# Mutating a minibinder against Deinococcus diadenosine hexaphosphate hydrolase

The surface this binder covered on Deinococcus diadenosine hexaphosphate hydrolase consisted of a helix, a neighbouring strand and nearby loops. The binder, 63 residues long, faced it with a beta sheet.

Target sequence: MNAVLGAGGLVFSDQNQVLIVQYQDGSWTYPKGHIEEHEEMEVTACREVLEEAGVEATIERKLGVSQYVNHKGIPREIHWFVMRAASTEVQLEDTFRAGGFYEPGEALGLLNFEEDRQLLREAIGLQEA

Starting binder: MRVLLIVERNRDGNLVFVDVYRGPDGDYPIIVYRDADGRVRARRADAENFDEVLAEILEEVLR

Backbone model:
Amino acid sequence: MNAVLGAGGLVFSDQNQVLIVQYQDGSWTYPKGHIEEHEEMEVTACREVLEEAGVEATIERKLGVSQYVNHKGIPREIHWFVMRAASTEVQLEDTFRAGGFYEPGEALGLLNFEEDRQLLREAIGLQEA
Amino acid sequence: MRVLLIVERNRDGNLVFVDVYRGPDGDYPIIVYRDADGRVRARRADAENFDEVLAEILEEVLR
């Protein structure tokens, strides 16, 4: 079974806070979505960040890939990018209960899944060089 | 939903893509493009500034 492809972003402000969003069920994650027909994954990441959180972001680099099987048994593959935003103003889709830019240490405490926490650790290690 | 795709060839002969999407509330476009530095980025426009934003982007990517 081929994985369903998605893309998303870890978006950093100029103050190095990271954008995270909270689903209605209370879990925290990064903005992401399905790659649309004839869409490159970097375009998907930028579009989904703007659609989901109202944030205009620029791709800085590739970060990694998450792979998992969802509750319906469908394999998913999410391509993650490190992104930059000059503004921290958010306008969240109704899908989300909350969201915004948080200090990385605070974000690590809010994120519910170890894989998401590991993405953040990898991202901030490369940015602190 | 993507509502417009602009495909052009720049001075170097490379294809340049500018994607325009309908925004979340349906009233404003989202424009995603590769900037002059080669980075993919998104900009939000509205009815008042869409032509200015798009013109700025096209001028940059087609220079």
């Amino acid at each position: 079974m081929n994985a369903v492809l998605g893309a998303g972003g870890l978006v950093f402000s100029d103050q190095n806070q990271v954008l995270i969003v909270q689903y209605q069920d209370g879990s925290w994650t990064y903005p992401k979505g399905h790659i649309e027909e004839h869409e490159e994954m970097e375009v998907t990441a930028c579009r989904e960040v703007l659609e989901e959180a109202g944030v205009e972001a620029t791709i800085e680099r590739k970060l990694g890939v998450s792979q998992y099987v969802n509750h319906k048994g469908i394999p998913r593959e999410i391509h993650w990018f490190v992104m930059r935003a000059a503004s921290t103003e958010v306008q969240l889709e109704d899908t989300f209960r909350a969201g915004g830019f948080y200090e990385p240490g605070e974000a690590l405490g809010l994120l519910n899944f170890e894989e998401d926490r590991q993405l953040l650790r990898e991202a901030i290690g490369l940015q602190e060089a | 939903m993507r509502v417009l795709l602009i495909v052009e060839r720049n001075r170097d002969g490379n294809l340049v893509f500018v994607d325009v999407y309908r925004g979340p509330d349906g009233d404003y476009p989202i424009i995603v493009y590769r900037d002059a530095d080669g980075r993919v980025r998104a900009r939000r426009a509205d009815a008042e500034n869409f032509d200015e934003v798009l013109a700025e982007i096209l001028e940059e990517v087609l220079r």

Every structure and every change in binding described here was computed, and none was measured. All mutations were in the binder, and each trial was built on the best design so far and compared with it.

## Trial 1: valine 40 to glutamine, alanine 42 to methionine, arginine 44 to tyrosine

Swapping in Gln40, Met42 and Tyr44 was predicted to leave a far weaker binder. All three positions lay on the binder's fourth strand, where Val40, Ala42 and Arg44 had made backbone hydrogen bonds to the target's Ile59, Ala57 and Glu56, respectively. The variant had no reliable pose. Longer side chains at 40 and 42 may have pushed the paired backbones apart.

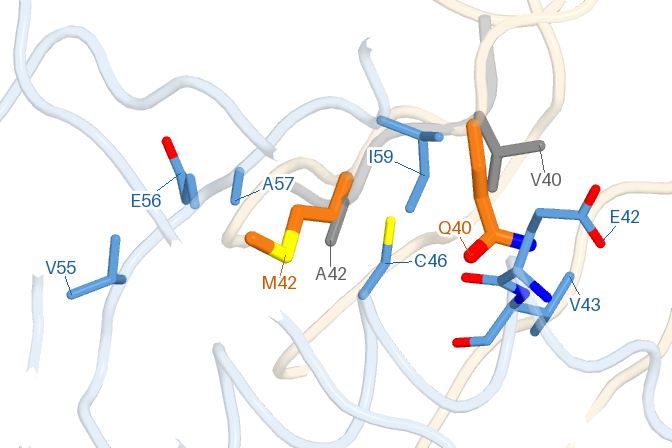
Valine 40 to glutamine and alanine 42 to methionine, laid onto the earlier pose near target Val43, Cys46, Ala57 and Ile59, with old side chains gray, new ones orange and target residues blue. Only one of the repeated predictions is pictured each time, with dashes for its possible hydrogen bonds; the description keeps to bonds found in a majority of the models.

## Trial 2: arginine 2 to lysine, arginine 44 to tyrosine

With Lys2 and Tyr44 applied, binding was expected to fall sharply. Arg2, on the first strand, had hydrogen-bonded to the backbone of target His38, while Arg44 had rested against target Leu50 and hydrogen-bonded to Gln91. No convincing complex emerged. Both mutations removed a guanidinium group, with its long reach and several hydrogen-bond donors, and either loss could have mattered.

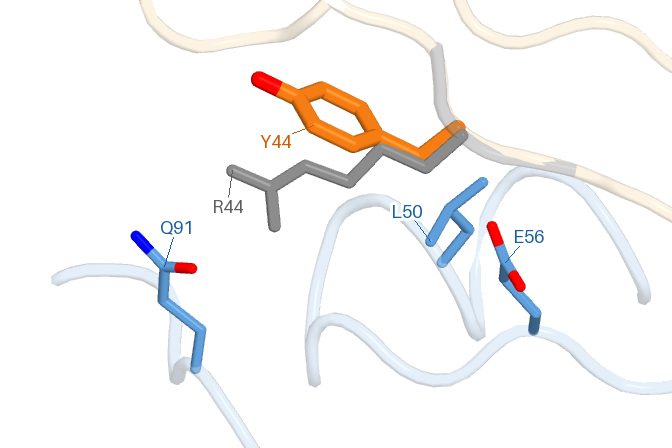
Arginine 44 to tyrosine beside target Leu50, Glu56 and Gln91.

## Trial 3: valine 32 to alanine, arginine 43 to histidine

Ala32 with His43 probably made a much worse binder, by the prediction. Val32, on the third strand, had packed against target Val43 and Arg47, whereas alanine only grazed Val43. His43 gained a hydrogen bond to target Glu56, but the backbone bonds to target Ile59 and Ala57 disappeared, as did binder Arg39's contact with target Thr58. One new polar contact apparently could not repay lost packing and strand pairing.

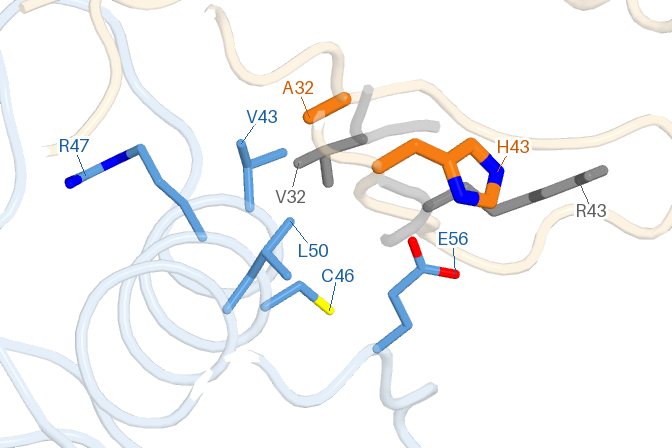
Valine 32 to alanine and arginine 43 to histidine with target Val43, Arg47, Leu50 and Glu56.

## Trial 4: arginine 22 to asparagine, isoleucine 30 to tyrosine

Introducing Asn22 and Tyr30 left a far weaker predicted binder. Arg22, on the second strand, had only brushed target Glu51, while Ile30, on the third, had packed against target Leu50 and Glu51. The variant could not be placed with confidence. An aromatic ring crowding the helix was a plausible cause, though the lost positive charge near Glu51 could have contributed.

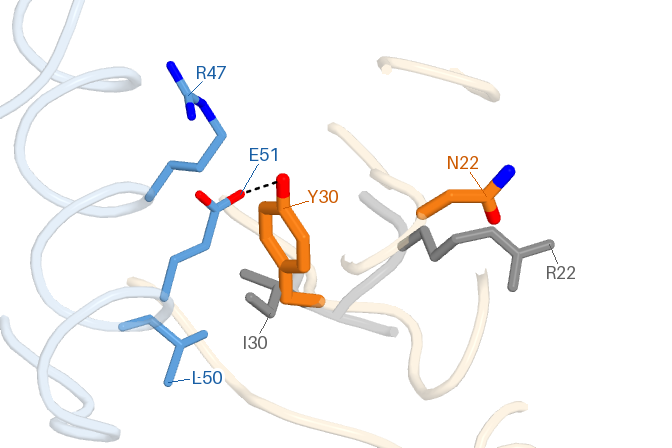
Arginine 22 to asparagine and isoleucine 30 to tyrosine near target Arg47, Leu50 and Glu51.

## Trial 5: tyrosine 21 to aspartate, arginine 39 to isoleucine, alanine 42 to isoleucine

Once Asp21, Ile39 and Ile42 were applied, modelled binding dropped steeply, and the pose became uncertain. Tyr21, on the second strand, had hydrogen-bonded to target Glu39 and lain across Val43 and Arg47. Aspartate offered less surface and a charge likely to repel that glutamate. Binder Arg39 had touched target Thr58, and Ala42 had sat against target Cys46 and Leu50, where isoleucine may have been too bulky.

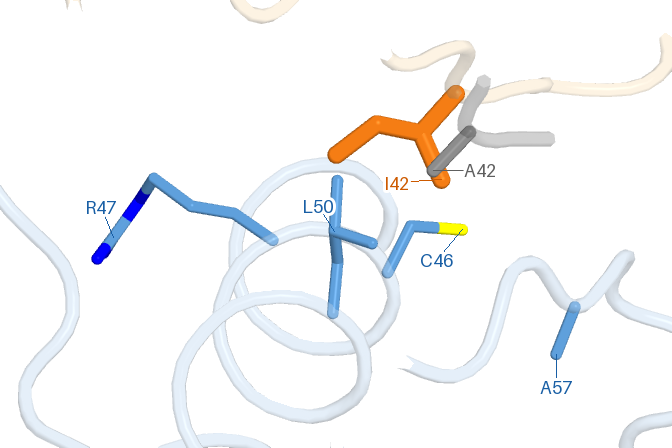
Alanine 42 to isoleucine among target Cys46, Arg47, Leu50 and Ala57.

## Trial 6: aspartate 19 to serine, tyrosine 21 to tryptophan, valine 40 to leucine

The forecast for Ser19, Trp21 and Leu40 was a much worse binder, with no dependable pose. Asp19, on the second strand, had scarcely reached target Val43. Tryptophan removed the hydroxyl available to target Glu39, and leucine enlarged a side chain already surrounded by target Glu42, Val43, Cys46 and Ile59. The individual effects could not be separated.

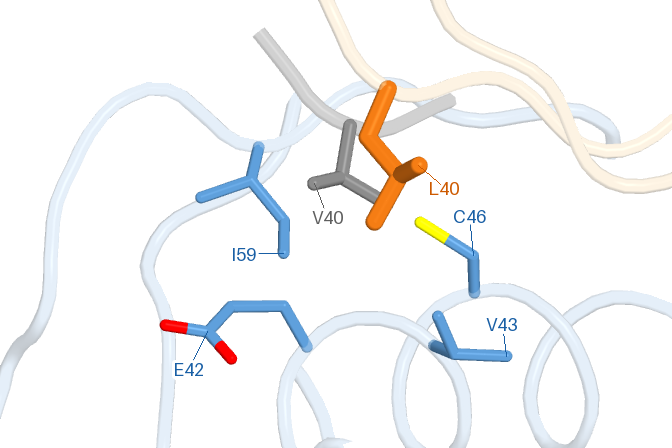
Valine 40 to leucine among target Glu42, Val43, Cys46 and Ile59.

## Trial 7: valine 40 to threonine, alanine 42 to glycine

Swapping in Thr40 and Gly42 was predicted to give a stronger binder. Threonine, shaped much like valine, kept the same packing partners and the backbone bond to target Ile59. Glycine gave up alanine's contacts with target Cys46 and Leu50 but kept the bond to Ala57, and binder Val32 now reached target Cys46. Removing a methyl group may have let the sheet settle closer, although neither mutation was tested alone. Both were carried forward.

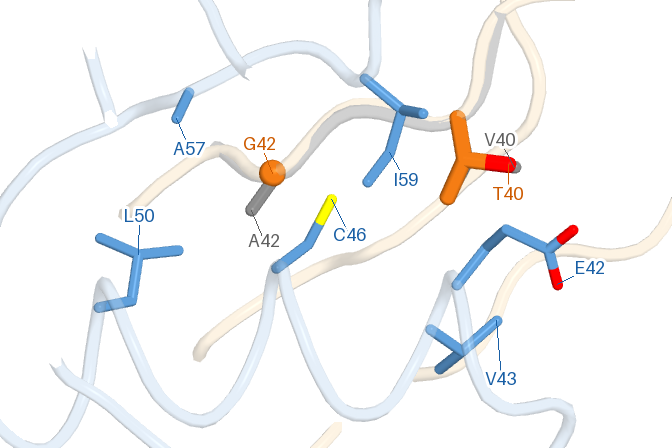
Valine 40 to threonine and alanine 42 to glycine with target Cys46, Leu50, Ala57 and Ile59.

## Trial 8: isoleucine 30 to leucine, aspartate 51 to alanine

With Leu30 and Ala51 applied, predicted binding stayed about flat. Leucine covered target Leu50 and Glu51 as its isomer had, and position 51, in the binder's helix, had no lasting target contact either way. Binder Thr40 gained a hydrogen bond to target Glu42, while binder Asp25 approached the like-charged target Asp94, perhaps offsetting it. The mutations were not kept.

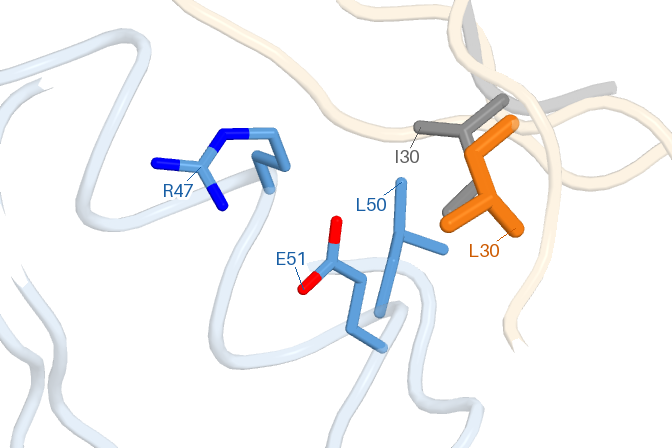
Isoleucine 30 to leucine against target Arg47, Leu50 and Glu51.

## Trial 9: arginine 2 to leucine, arginine 43 to tyrosine

Leu2 with Tyr43 was modelled as a probably worse binder. Leucine's side chain could not replace Arg2's hydrogen bond to the backbone of target His38, and it found no steady contact. Tyr43 packed on target Glu56, which arginine had hardly touched. That gain seemed insufficient, and removing two positive charges may also have hurt against such an acidic surface.

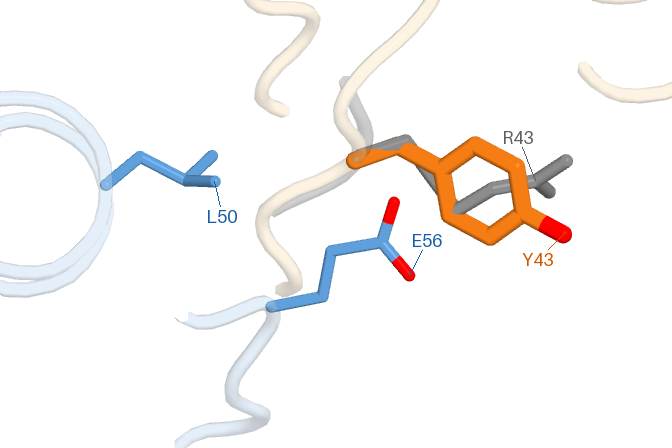
Arginine 43 to tyrosine beside target Leu50 and Glu56.

## Trial 10: arginine 41 to lysine, arginine 44 to phenylalanine

Putting in Lys41 and Phe44 was expected to leave a far weaker binder. Lysine, on the fourth strand, preserved the packing on target Thr58. Phenylalanine kept the contact with target Leu50 and the backbone bond to Glu56, and added contact with Gly54, but lost the hydrogen bond to Gln91. Losing a positive charge near target Glu56 was one possible cause, though these modest contact changes did not fully explain the drop.

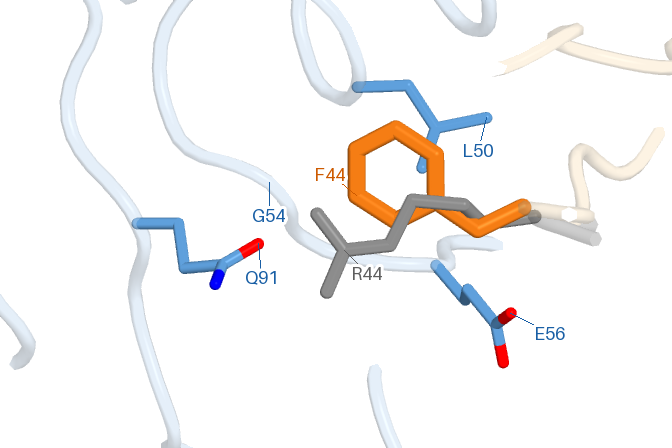
Arginine 44 to phenylalanine with target Leu50, Gly54, Glu56 and Gln91.

## Trial 11: valine 7 to proline, proline 29 to tyrosine, arginine 63 to glutamine

When Pro7, Tyr29 and Gln63 were applied, computed binding went up. These positions, on the first strand, third strand and C-terminus, had no steady target contact before or after. Elsewhere, binder Arg2 gained packing on target His38 and a hydrogen bond to the backbone of Glu37, while binder Arg44 left target Leu50. The effect was presumably indirect, perhaps through the sheet's shape. All three mutations were carried forward.

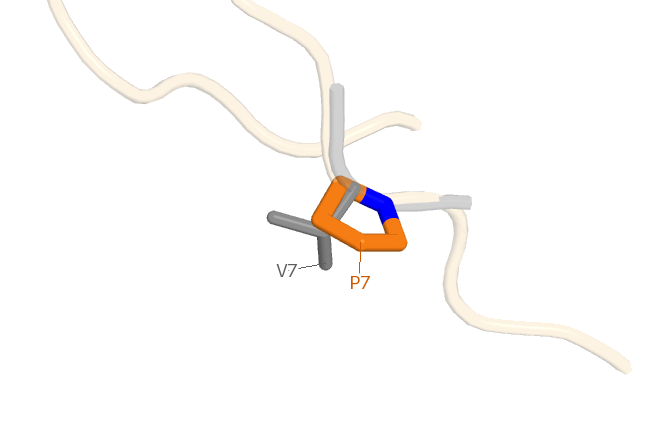
Valine 7 to proline, with no target residue close enough to be drawn.

## Trial 12: isoleucine 30 to leucine, aspartate 46 to threonine

The prediction marked Leu30 with Thr46 as a much worse binder. Leucine again packed on target Leu50 and Glu51, and binder loop position 46 had no steady contact as either residue. Binder Arg43 gained a salt bridge to target Glu56, but Arg2 lost its recently acquired contacts with target Glu37 and His38. Since leucine had been tolerated in trial 8, the loop mutation or the changed background may have been responsible.

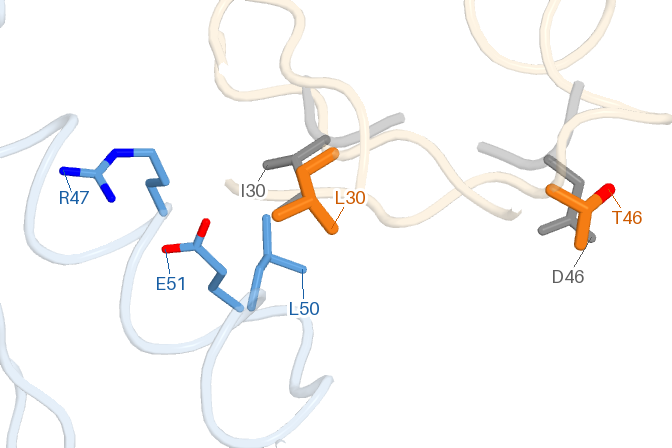
Isoleucine 30 to leucine and aspartate 46 to threonine, shown with target Arg47, Leu50 and Glu51.

## Trial 13: isoleucine 30 to leucine, asparagine 49 to arginine

Swapping in Leu30 and Arg49 was predicted to weaken the binder greatly. Leucine kept isoleucine's partners, and loop position 49 stayed out of steady contact. Binder Thr40 gained a hydrogen bond to target Glu42, but Arg2 lost the same contacts as in trial 12, and Tyr21 came off target Val43. That suggested a shift across the interface, which the mutated residues' own contacts did not explain.

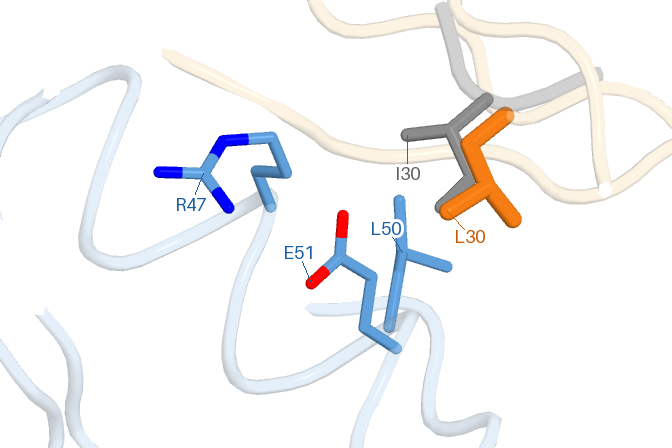
Isoleucine 30 to leucine near target Arg47, Leu50 and Glu51.

## Trial 14: aspartate 19 to proline, isoleucine 30 to leucine

With Pro19 and Leu30 applied, expected binding fell a long way, and no trustworthy pose remained. Asp19 had by then come to pack on target Val43, while Ile30 covered target Leu50 and Glu51. Proline lacks a backbone NH and may have distorted the second strand, which also carried Tyr21. Leucine's share was unknown.

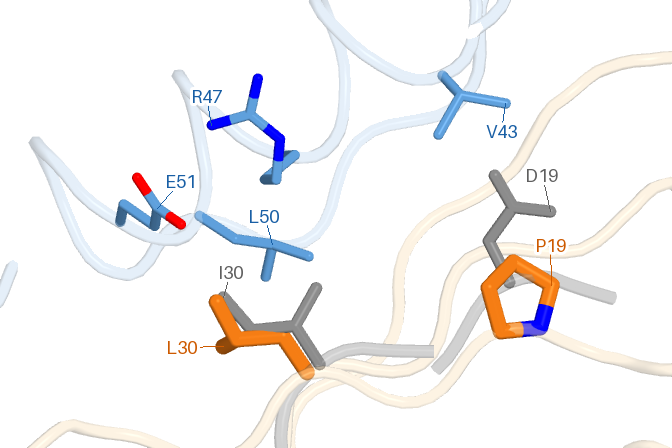
Aspartate 19 to proline and isoleucine 30 to leucine with target Val43, Arg47, Leu50 and Glu51.

## Trial 15: threonine 40 to leucine, arginine 41 to threonine

Leu40 with Thr41 came out as a probably worse binder in the prediction. Leucine retained threonine's packing partners and the backbone bond to target Ile59, so it could fit here. Thr41 kept the packing on target Thr58 and added hydrogen bonds to it and to the backbone of Ala57. Binder Ile30 reached target Arg47, but Arg2 lost its bond to target Glu37. That loss or the missing charge at 41 may have outweighed the gains.

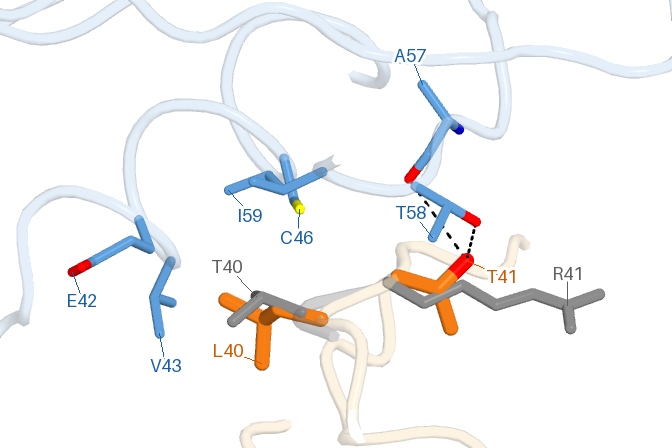
Threonine 40 to leucine and arginine 41 to threonine with target Cys46, Ala57, Thr58 and Ile59.

## Trial 16: glutamate 8 to isoleucine, aspartate 51 to alanine

Introducing Ile8 and Ala51 was predicted to leave a stronger binder. Neither position, on the first strand and the helix respectively, held a steady target contact before or after, so contacts did not explain the gain. Removing two negative charges may have eased repulsion from the acidic site, and isoleucine suits strands as alanine suits helices. Ala51 had also appeared in the neutral trial 8, on a different background, so the credit remained unassigned. Both mutations were kept.

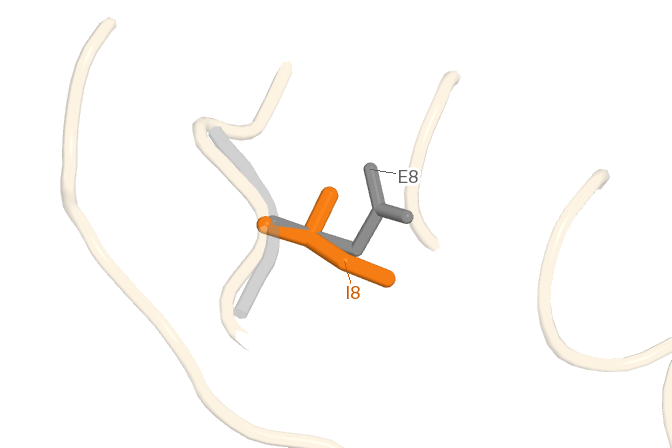
Glutamate 8 to isoleucine, with no target residue near enough to be drawn.

## The best design and what the target wanted

The best design combined the mutations from trials 7, 11 and 16. It had a confidently modelled interface and was predicted to bind far better than the starting design.

Final binder: MRVLLIPIRNRDGNLVFVDVYRGPDGDYYIIVYRDADGRTRGRRADAENFAEVLAEILEEVLQ

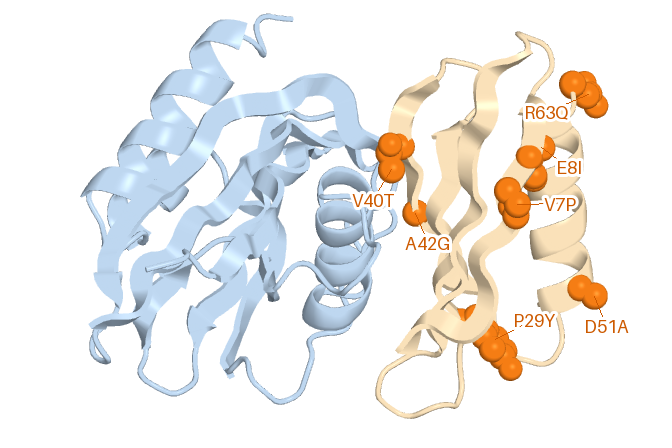
The whole final complex, with the target pale blue, the binder pale orange and side chains that differ from the start as orange spheres.

Because every trial combined mutations, the preferences at single positions remained inferences. The predictions favored a binder strand paired closely with the target, with backbone bonds from Thr40, Gly42 and Arg44 to target Ile59, Ala57 and Glu56. A compact residue at binder position 40 and a minimal one at 42 suited that arrangement.

Against the target helix, they favored binder Val32 on Val43 and Cys46, and Ile30 on Arg47, Leu50 and Glu51. Binder Tyr21 supplied both a ring for packing and a hydrogen bond to target Glu39, while Asp19 and Pro24 touched the target at Val43 and Glu51. Arginine was favored at binder position 2, to grip the backbone of target Glu37 and His38, and along the fourth strand, where binder Arg39 and Arg41 lay on target Thr58 and Arg44 on Glu56.

The changes to avoid, judging by the variants predicted to bind worse, were bulk at binder position 42, aromatic rings at 30 or 44, a smaller side chain at 32, proline at 19 and replacement of Tyr21 or Arg2. Extra hydrogen bonds did not ensure a better prediction. The favored designs preserved the strand pairing and Arg2's hold on the target loop, and they also gained from mutations outside the interface.